Q: The target is the HEPN AbiU2-like domain-containing protein from Gammaproteobacteria, and the binder is an 83-residue minibinder. Every structure and every change in binding discussed here is computed, not measured in a laboratory.
Target sequence: MSAKWVEIEQILTDLLGDLTMAVTVLKDYESKPFMKESQNLAKRQCIWRLCTFSLVINCCKYVELNTKYGNEFNKLIPEHNKVRGQFNESVKKNKAINKLRNHCVAHVSDKSVHLSPIEVQKEIIEMFGGQHADDFLNWVCPDNLESTNKTESLVGVIWLLRDAVSSKL
Starting binder, the first parent sequence: SSLQLQFNMQALMKIVKNSEKVLKIEENMEEIFGNLDLSIEEAREKIRKILSNVPELSEEDRETLIEMFVREYRLEKERKEAQ

Modelled complex:
């Protein structure tokens, strides 16, 4: 197995961990009693921003991975091509994800891609696609990933891909 | 759900610098969302009243935020009615 496949497996492992953690923290941390204390408001904003932007950036990395290594995936693990492609298209079609990613990674001087606080929230609502935040976050990573159908969430699909690649190393 | 309300509050938290004021706004919003029996228009007017007391907001931003909270209220009502 080439160094390329070791690299792909490592990228999938990082995506799995990063997306899982971002969603888990968003779901759990906002309910903590200390988050309602005025002295913690800045920390609350920071945690929200770090997790939300990490989620957006890592969704984009999933698309980048498929763009760069799609032929390799088709050859090595054809059994997952359909579900891999379905989730790839779902992220690509979500224009708000790309716009939020550009905001997150823009140079400070590049005003053309910066969003105001209200504009950021409007794009987050667009990213949710007419659903609740819970529904979108569960589409990324459900609460009981181990007991759910892994083909029904982004992290579930990434897990299937990582395991399939790992089994052929 | 309270998670969607928290997302909407993040924009306010960036605009309103007074932490006690932000928490009071959030408390008032949570009260509205704890009663899903209001009509959409009743909820809109209660949300507008809360946000009318936020001078840091431009009129355009106020209307945008009102509709964001109203969207969340509508979704919560629909979710409850589907049960």
């Amino acid at each position: 197995m080439s160094a390329k496949w070791v690299e792909i497996e490592q990228i999938l492992t990082d995506l799995l961990g990063d997306l899982t953690m971002a969603v888990t923290v968003l779901k759990d941390y906002e309910s903590k009693p200390f988050m309602k204390e005025s002295q913690n408001l800045a920390k609350r904003q920071c945690i929200w921003r770090l997790c939300t932007f990490s989620l957006v950036i890592n969704c984009c990395k999933y698309v980048e991975l498929n763009t760069k290594y799609g032929n390799e995936f088709n050859k090595l693990i054809p059994e997952h091509n359909k579900v891999r492609g379905q989730f790839n298209e779902s992220v690509k079609k979500n224009k708000a994800i790309n716009k939020l990613r550009n905001h997150c990674v823009a140079h400070v001087s590049d005003k053309s891609v910066h969003l105001s606080p209200i504009e950021v929230q409007k794009e987050i609502i667009e990213m949710f696609g007419g659903q609740h935040a819970d529904d979108f976050l569960n589409w990324v990573c459900p609460d009981n990933l181990e007991s759910t159908n892994k083909t029904e969430s982004l992290v579930g699909v990434i897990w299937l891909l990582r395991d399939a690649v790992s089994s052929k190393l | 759900s309270s998670l969607q309300l928290q997302f909407n509050m993040q924009a306010l938290m960036k605009i309103v610098k007074n932490s006690e004021k932000v928490l009071k706004i959030e408390e008032n919003m949570e009260e509205i969302f704890g009663n899903l029996d209001l009509s959409i228009e009743e909820a809109r007017e209660k949300i507008r009243k809360i946000l009318s007391n936020v001078p840091e907001l431009s009129e355009e931003d106020r209307e945008t935020l009102i509709e964001m909270f109203v969207r969340e209220y509508r979704l919560e009502k629909e979710r409850k009615e589907a049960q």
Round one makes three changes to the binder: F7M on helix 1, and L23N and E26Y on helix 2. What happens?

A: The triple change is predicted to bind much more weakly, so the parent sequence stays. F7 sits among the target's L26, W48, I124, F128 and A133; M7 keeps only W48 and F128. N23 has slight contact where L23 lay against K36 and S38, and Y26 loses E26's salt bridges to the target's K36 and R44. Lost charge pairing and lost greasy contact probably both matter, but the round can't separate them.

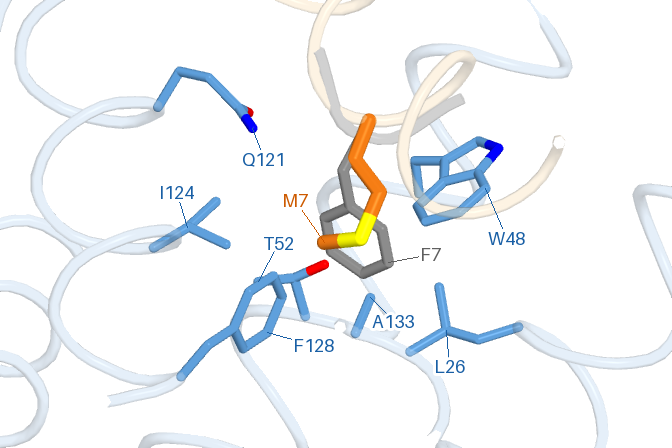
Binder change F7M beside the target's L26, W48, I124, F128 and A133, with the old side chain gray, the new one orange and the target blue. Here and below, any dashes link polar atoms that lie close in one sampled model; the discussion ignores those that don't recur across predictions.

Q: Next come N8S on helix 1 and L65Y, R71M and L75T on helix 4. How does that set do?

A: It is a poorer predicted binder, and none of it is kept. S8 loses N8's hydrogen bond to the target's Q121. M71 still touches I125 but gives up R71's hydrogen bond to the backbone of Q131, which a methionine side chain is poorly suited to replace. T75 still meets H132 without the parent's backbone hydrogen bond, while Y65 stays against I118. Fewer polar links may explain the drop.

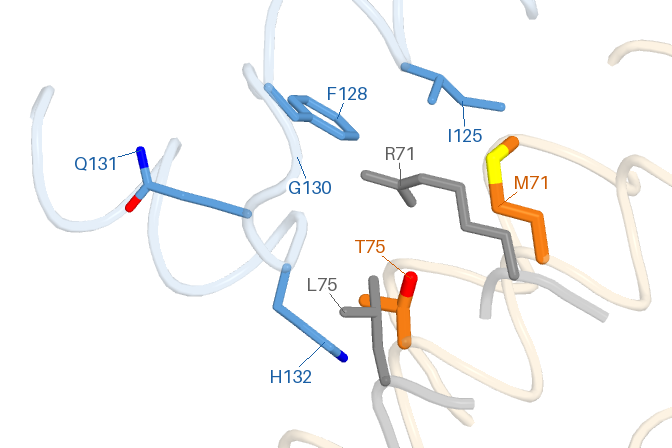
Binder changes R71M and L75T near the target's I125, Q131 and H132.

Q: L23E, L65Y and L75Y are tried together on the same parent sequence. Does binding change?

A: It is predicted to fall sharply, and the parent sequence stands. L23 rests on the target's K36 and S38, whereas E23 only grazes S38. Y65 still meets I118 and Y75 still meets H132, though position 75 loses its backbone hydrogen bond. Swapping a greasy side chain for a charged one at 23 is a plausible part of the cost, not a proven one.

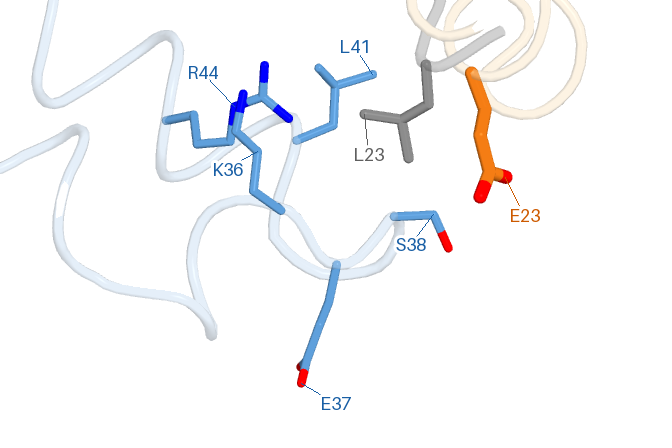
Binder change L23E near the target's K36 and S38.

Q: Consider Q4R on helix 1, L23Q and E26L on helix 2, and R79Q on helix 4. What is the result?

A: This combination is far inferior by the score and is dropped. In the parent sequence, Q4 bonds to the backbone of the target's A133, L23 covers K36 and S38, E26 pairs with K36 and R44, and R79 pairs with D134 and D135. The model finds no dependable placement for the changed binder, so new contacts can't be read and no single change can be blamed.

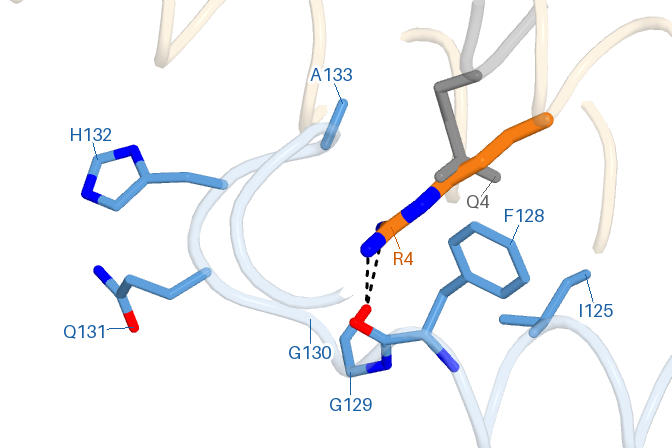
Binder change Q4R near the target's F128, H132 and A133.

Q: What about S1H at the start of the chain, S19F and E26Y on helix 2, and R71E on helix 4?

A: Predicted binding is diminished by a large margin, so these changes go no further. The whole binder shifts. F19 leaves the target's S38 and L41 for F128 and G129, and Y26 moves from K36 and R44 to I118, Q121 and I125. H1 loses S1's hydrogen bond to D134, and E71 has no lasting contact. One likely reason is that the larger F19 no longer suits the old site.

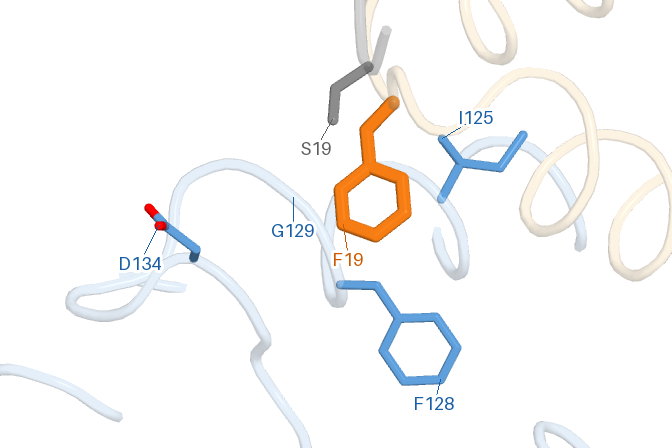
Binder change S19F, with the old binder laid onto the new pose, near the target's F128 and G129.

Q: Now S1T and L3R near the start of the chain, with E76T and R79Q on helix 4. Better or worse?

A: Neither: predicted binding is about the same, and the parent sequence is retained. L3 touches the target's A133, D134 and L137. R3 instead forms a salt bridge with D134 and a hydrogen bond to the backbone of K27. Meanwhile T1 loses its bond to D134, and T76 and Q79 leave only light contact around H132. The new charge pairing at 3 may offset those losses.

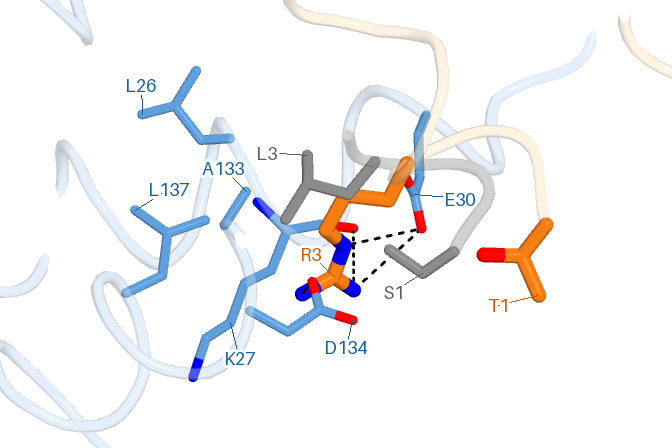
Binder changes S1T and L3R near the target's K27, D134 and L137.

Q: The next round trims four side chains on helix 1: Q4A, F7L, M13V and I15A. What does that do?

A: It is predicted to weaken binding greatly, and the parent sequence remains. A4 can't make Q4's side-chain hydrogen bond to the backbone of A133. L7 keeps the target's W48, I124 and F128 but loses L26 and A133. V13 holds only Q45, not L41 or R44, and A15 loses I118. Smaller side chains probably leave the helix with too little contact.

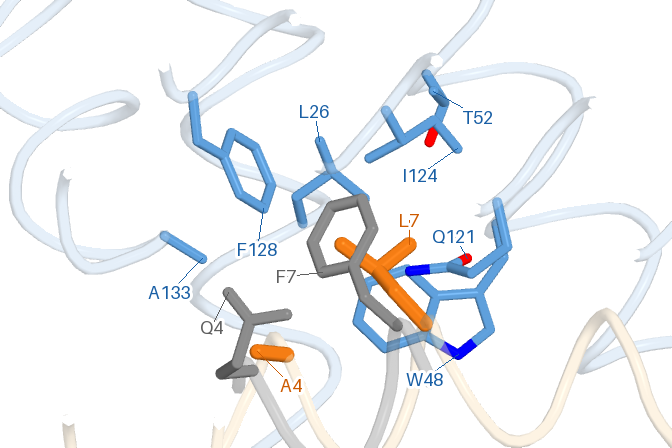
Binder changes Q4A and F7L near the target's L26, W48, F128 and A133.

Q: Take L3Y on helix 1, E20K and E26R on helix 2, and L65V on helix 4. What is the prediction?

A: The set ranks as a much poorer predicted binder and is not adopted. No reliable pose emerges, so the contacts can't show how it fails. In the parent sequence, E26 pairs with the target's K36 and R44; R26 would bring positive charge toward positive charge, a likely handicap. E20's hydrogen bond to S38 and the contacts of L3 and L65 are also put at risk.

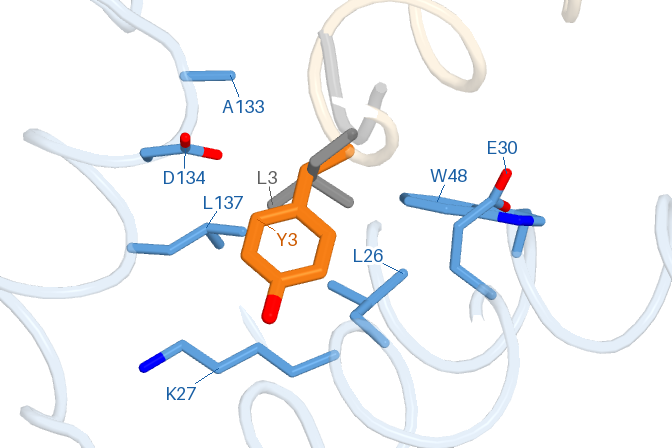
Binder change L3Y near the target's A133, D134 and L137.

Q: And Q4E and A11Q on helix 1 with M68E and E72L on helix 4?

A: By the score this is far inferior, so the parent sequence holds. E4 keeps the hydrogen bond to A133's backbone but puts negative charge close to the target's D134. E68 retains I125 and loses M68's contacts with Q121 and K122. Q11 gains contact with P117, V120 and Q121, while L72 finds no steady partner. Repulsion at 4 is one plausible cost among several changes.

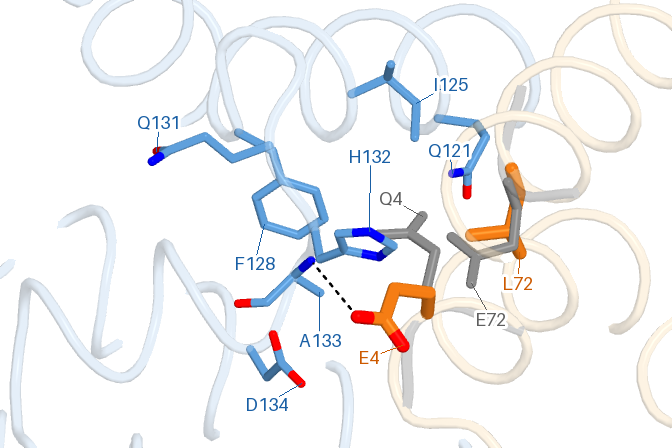
Binder changes Q4E and E72L near the target's H132, A133 and D134.

Q: This round enlarges three side chains, Q6W, A11L and S19M, and adds E20N. Does the added bulk matter?

A: The combination is predicted to bind more weakly, and the parent sequence is unchanged. W6 gains the target's L26 and Y29 but loses Q6's hydrogen bond to R44. L11 touches P117, I118 and Q121 more fully, and M19 keeps S38 and L41. N20 loses E20's hydrogen bond to S38, and I15 and L65 both lose I118. The extra bulk may disturb those neighboring contacts.

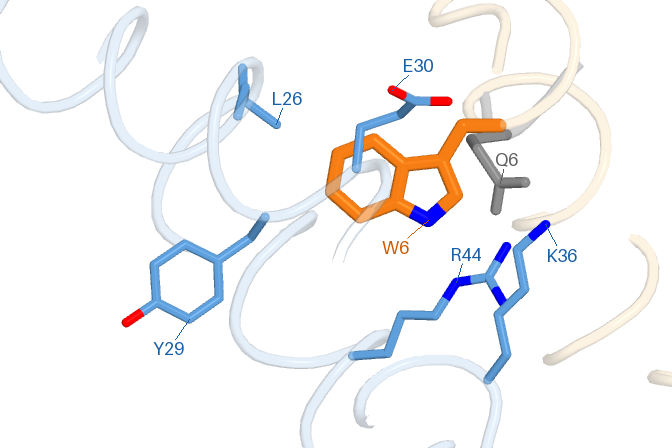
Binder change Q6W near the target's L26, Y29, E30 and R44.

Q: Two acids are shortened, E20D and E26D, alongside L75M and R79Q. What follows?

A: Predicted binding drops, so nothing is carried forward. D26 preserves the salt bridges to the target's K36 and R44, but D20 loses the hydrogen bond to S38. M75 touches Q131 and H132 without the parent's backbone hydrogen bond. Q79 bonds to H132 but, being uncharged, can't keep R79's salt bridges to D134 and D135. The shorter reach of D20 may contribute.

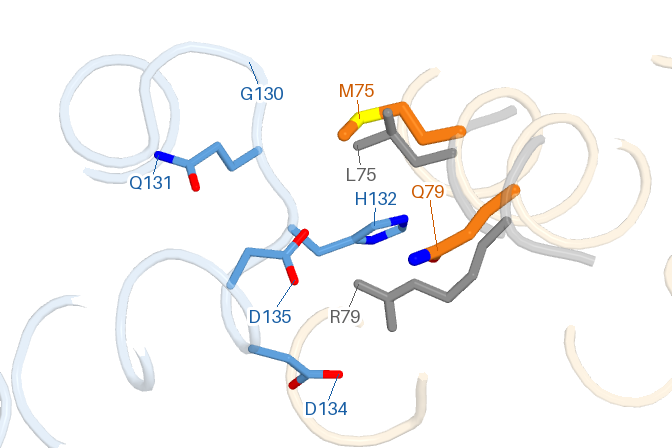
Binder changes L75M and R79Q near the target's Q131, H132, D134 and D135.

Q: Still on the same parent sequence, try Q10Y, L23V, E30R and R79L. How do they fare?

A: Together they are predicted to boost binding, and all four enter the new parent sequence. Q10 touches the target's W48; Y10 spreads over Q45, P117, V120 and Q121, with its backbone bonding to Q45 and Q121. V23 keeps S38 but not K36. R30 swaps a salt bridge with K36 for one with the target's E30, though it lies near R44. L79 gives up two salt bridges and keeps H132. Y10's larger aromatic surface is a likely help, but the round doesn't isolate it.

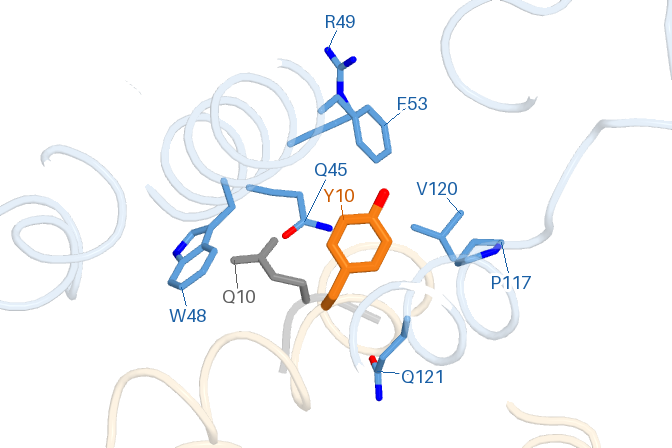
Binder change Q10Y near the target's Q45, W48, P117, V120 and Q121.

Q: From that new parent sequence, what do S2R, M9Y and K14W on helix 1, plus E26D on helix 2, do?

A: They are predicted to cut binding severely, and the new parent sequence stays. Again the model gives no trustworthy pose, so the contacts don't explain the result. Before the changes, S2 bonds to the target's E30, K14 touches Q45 and P117, E26 pairs with R44, and M9 has only slight contact with Q121.

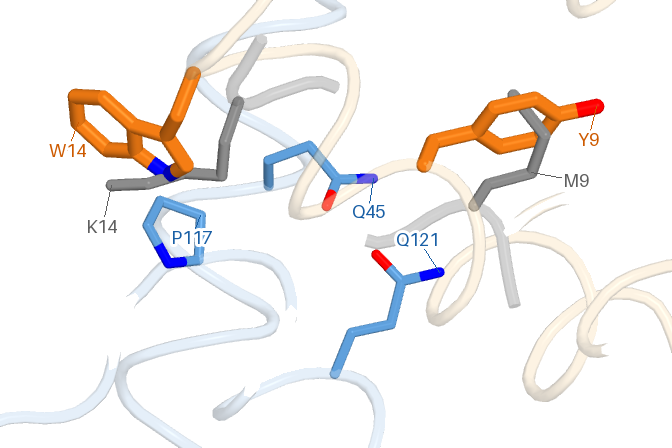
Binder changes M9Y and K14W near the target's Q45, P117 and Q121.

Q: Next, S2T and L3V on helix 1, S19G on helix 2 and E76Q on helix 4?

A: The result is a poorer predicted binder, and the parent sequence is kept. T2 touches the target's E30 but loses S2's hydrogen bond. V3 has only faint contacts where L3 meets D134 and L137, and G19 has little left to offer S38 and L41. Q76 still touches H132 without E76's hydrogen bond. Reduced side-chain size at 3 and 19 probably contributes.

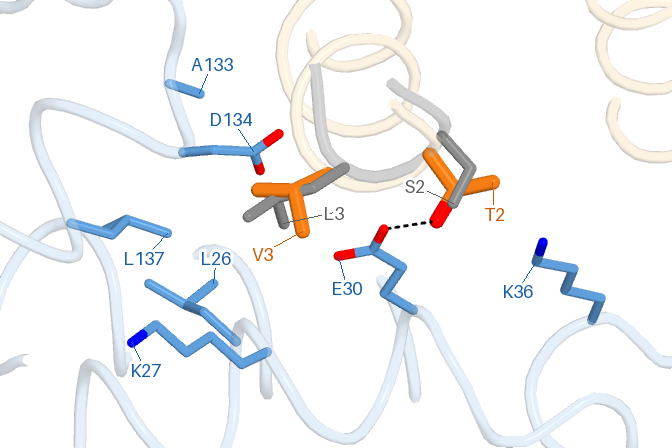
Binder changes S2T and L3V near the target's E30, D134 and L137.

Q: Y10Q and V23L restore two starting residues, and M68L comes with them. What is predicted?

A: Weaker binding, so Y10, V23 and M68 all remain. Q10 returns to the target's W48 and loses Y10's contacts with Q45, P117, V120 and Q121, along with its backbone hydrogen bonds. L23 still meets S38, and L68 touches the same Q121, K122 and I125 as M68. The contacts point to the loss of the tyrosine, though M68L can't be ruled out.

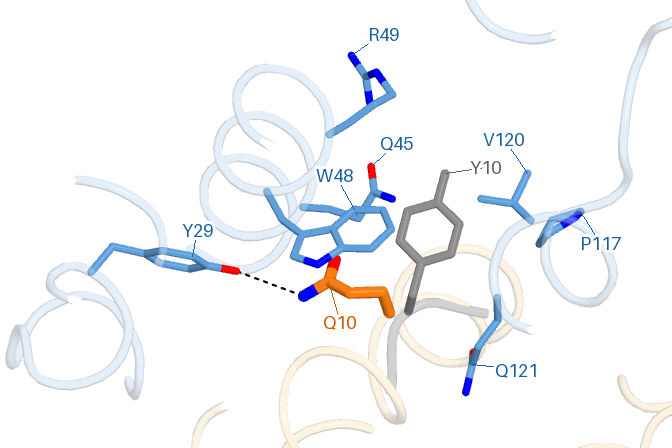
Binder change Y10Q near the target's Q45, W48, P117, V120 and Q121.

Q: V23L appears again, now with M13P and K14Y on helix 1. Where does this land?

A: It is superior by the score, and all three changes join the parent sequence. Y14 forms a hydrogen bond with the target's R49 and stays on P117, where K14 touches Q45 and P117. L23 reaches E37 as well as S38. P13 keeps Q45 but loses L41, so its contacts alone don't show a benefit. An uncharged tyrosine beside positive R49 is a plausible advantage, but the three changes aren't separated.

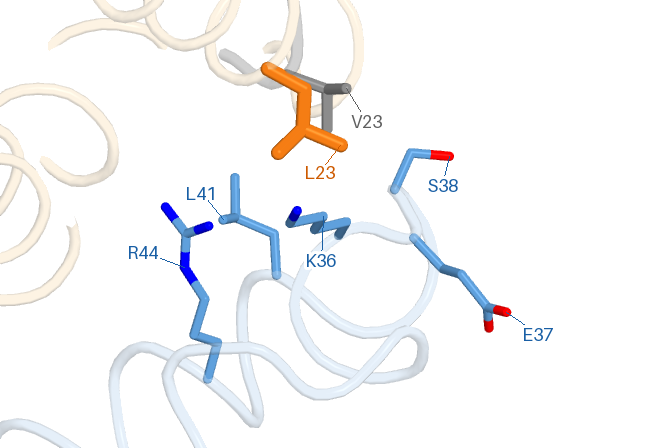
Binder change V23L near the target's E37 and S38.

Q: From there, L3F and P13G on helix 1 are combined with L65K on helix 4. Does that help?

A: No, predicted binding is much weaker, and the parent sequence stands. F3 actually gains contacts with the target's L26, E30 and A133, and K65 adds a hydrogen bond to Q121 while staying on I118. G13, with no side chain to speak of, only just reaches Q45; F7 loses L26, and position 10 loses its backbone bond to Q121. The gains and losses don't account clearly for so large a drop.

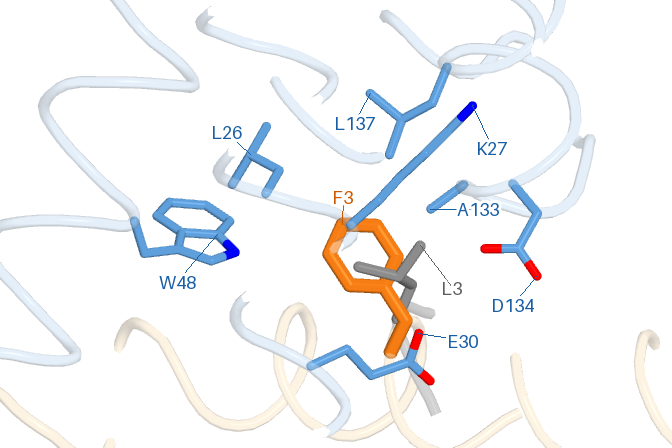
Binder change L3F near the target's L26, E30, A133 and L137.

Q: Which sequence finishes as the best?

A: The parent sequence from the round with M13P, K14Y and V23L. It is predicted to bind more tightly than the start, from which it differs by Q10Y, M13P, K14Y, E30R and R79L; position 23 is leucine again.
Final binder: SSLQLQFNMYALPYIVKNSEKVLKIEENMREIFGNLDLSIEEAREKIRKILSNVPELSEEDRETLIEMFVREYRLEKELKEAQ

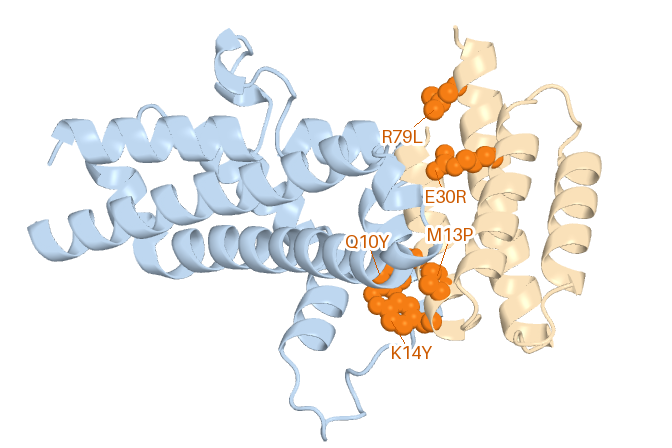
The whole final complex, with the target pale blue, the binder pale orange and the side chains that differ from the start shown as orange spheres.

Q: So what does this target want from a binder?

A: The predictions favor a greasy core on helix 1: F7 among the target's L26, W48, I124, F128 and A133, with I15 on I118. Smaller replacements there appear only in losing sets. Q4 suits A133's backbone, and an acid there risks D134. Tyrosines at 10 and 14 fit the stretch from R49 to Q121.

On helix 2, keep a greasy residue at 23, since leucine and valine both appear in winning sets and polar replacements only in losing ones. Keep E26 for the target's R44, and a small serine at 19 against S38 and L41. On helix 4, L65 and M68 cover I118, Q121, K122 and I125; every replacement tried sits in a losing set.

Some positions are more forgiving. R3 appears in a set with unchanged predicted binding, and L79 in a winning one, so R79's salt bridges don't seem essential. Avoid positive charge facing K36 and R44, negative charge near D134, and trimming the greasy contacts. Because changes always came in groups, these are leanings rather than proven rules for single residues.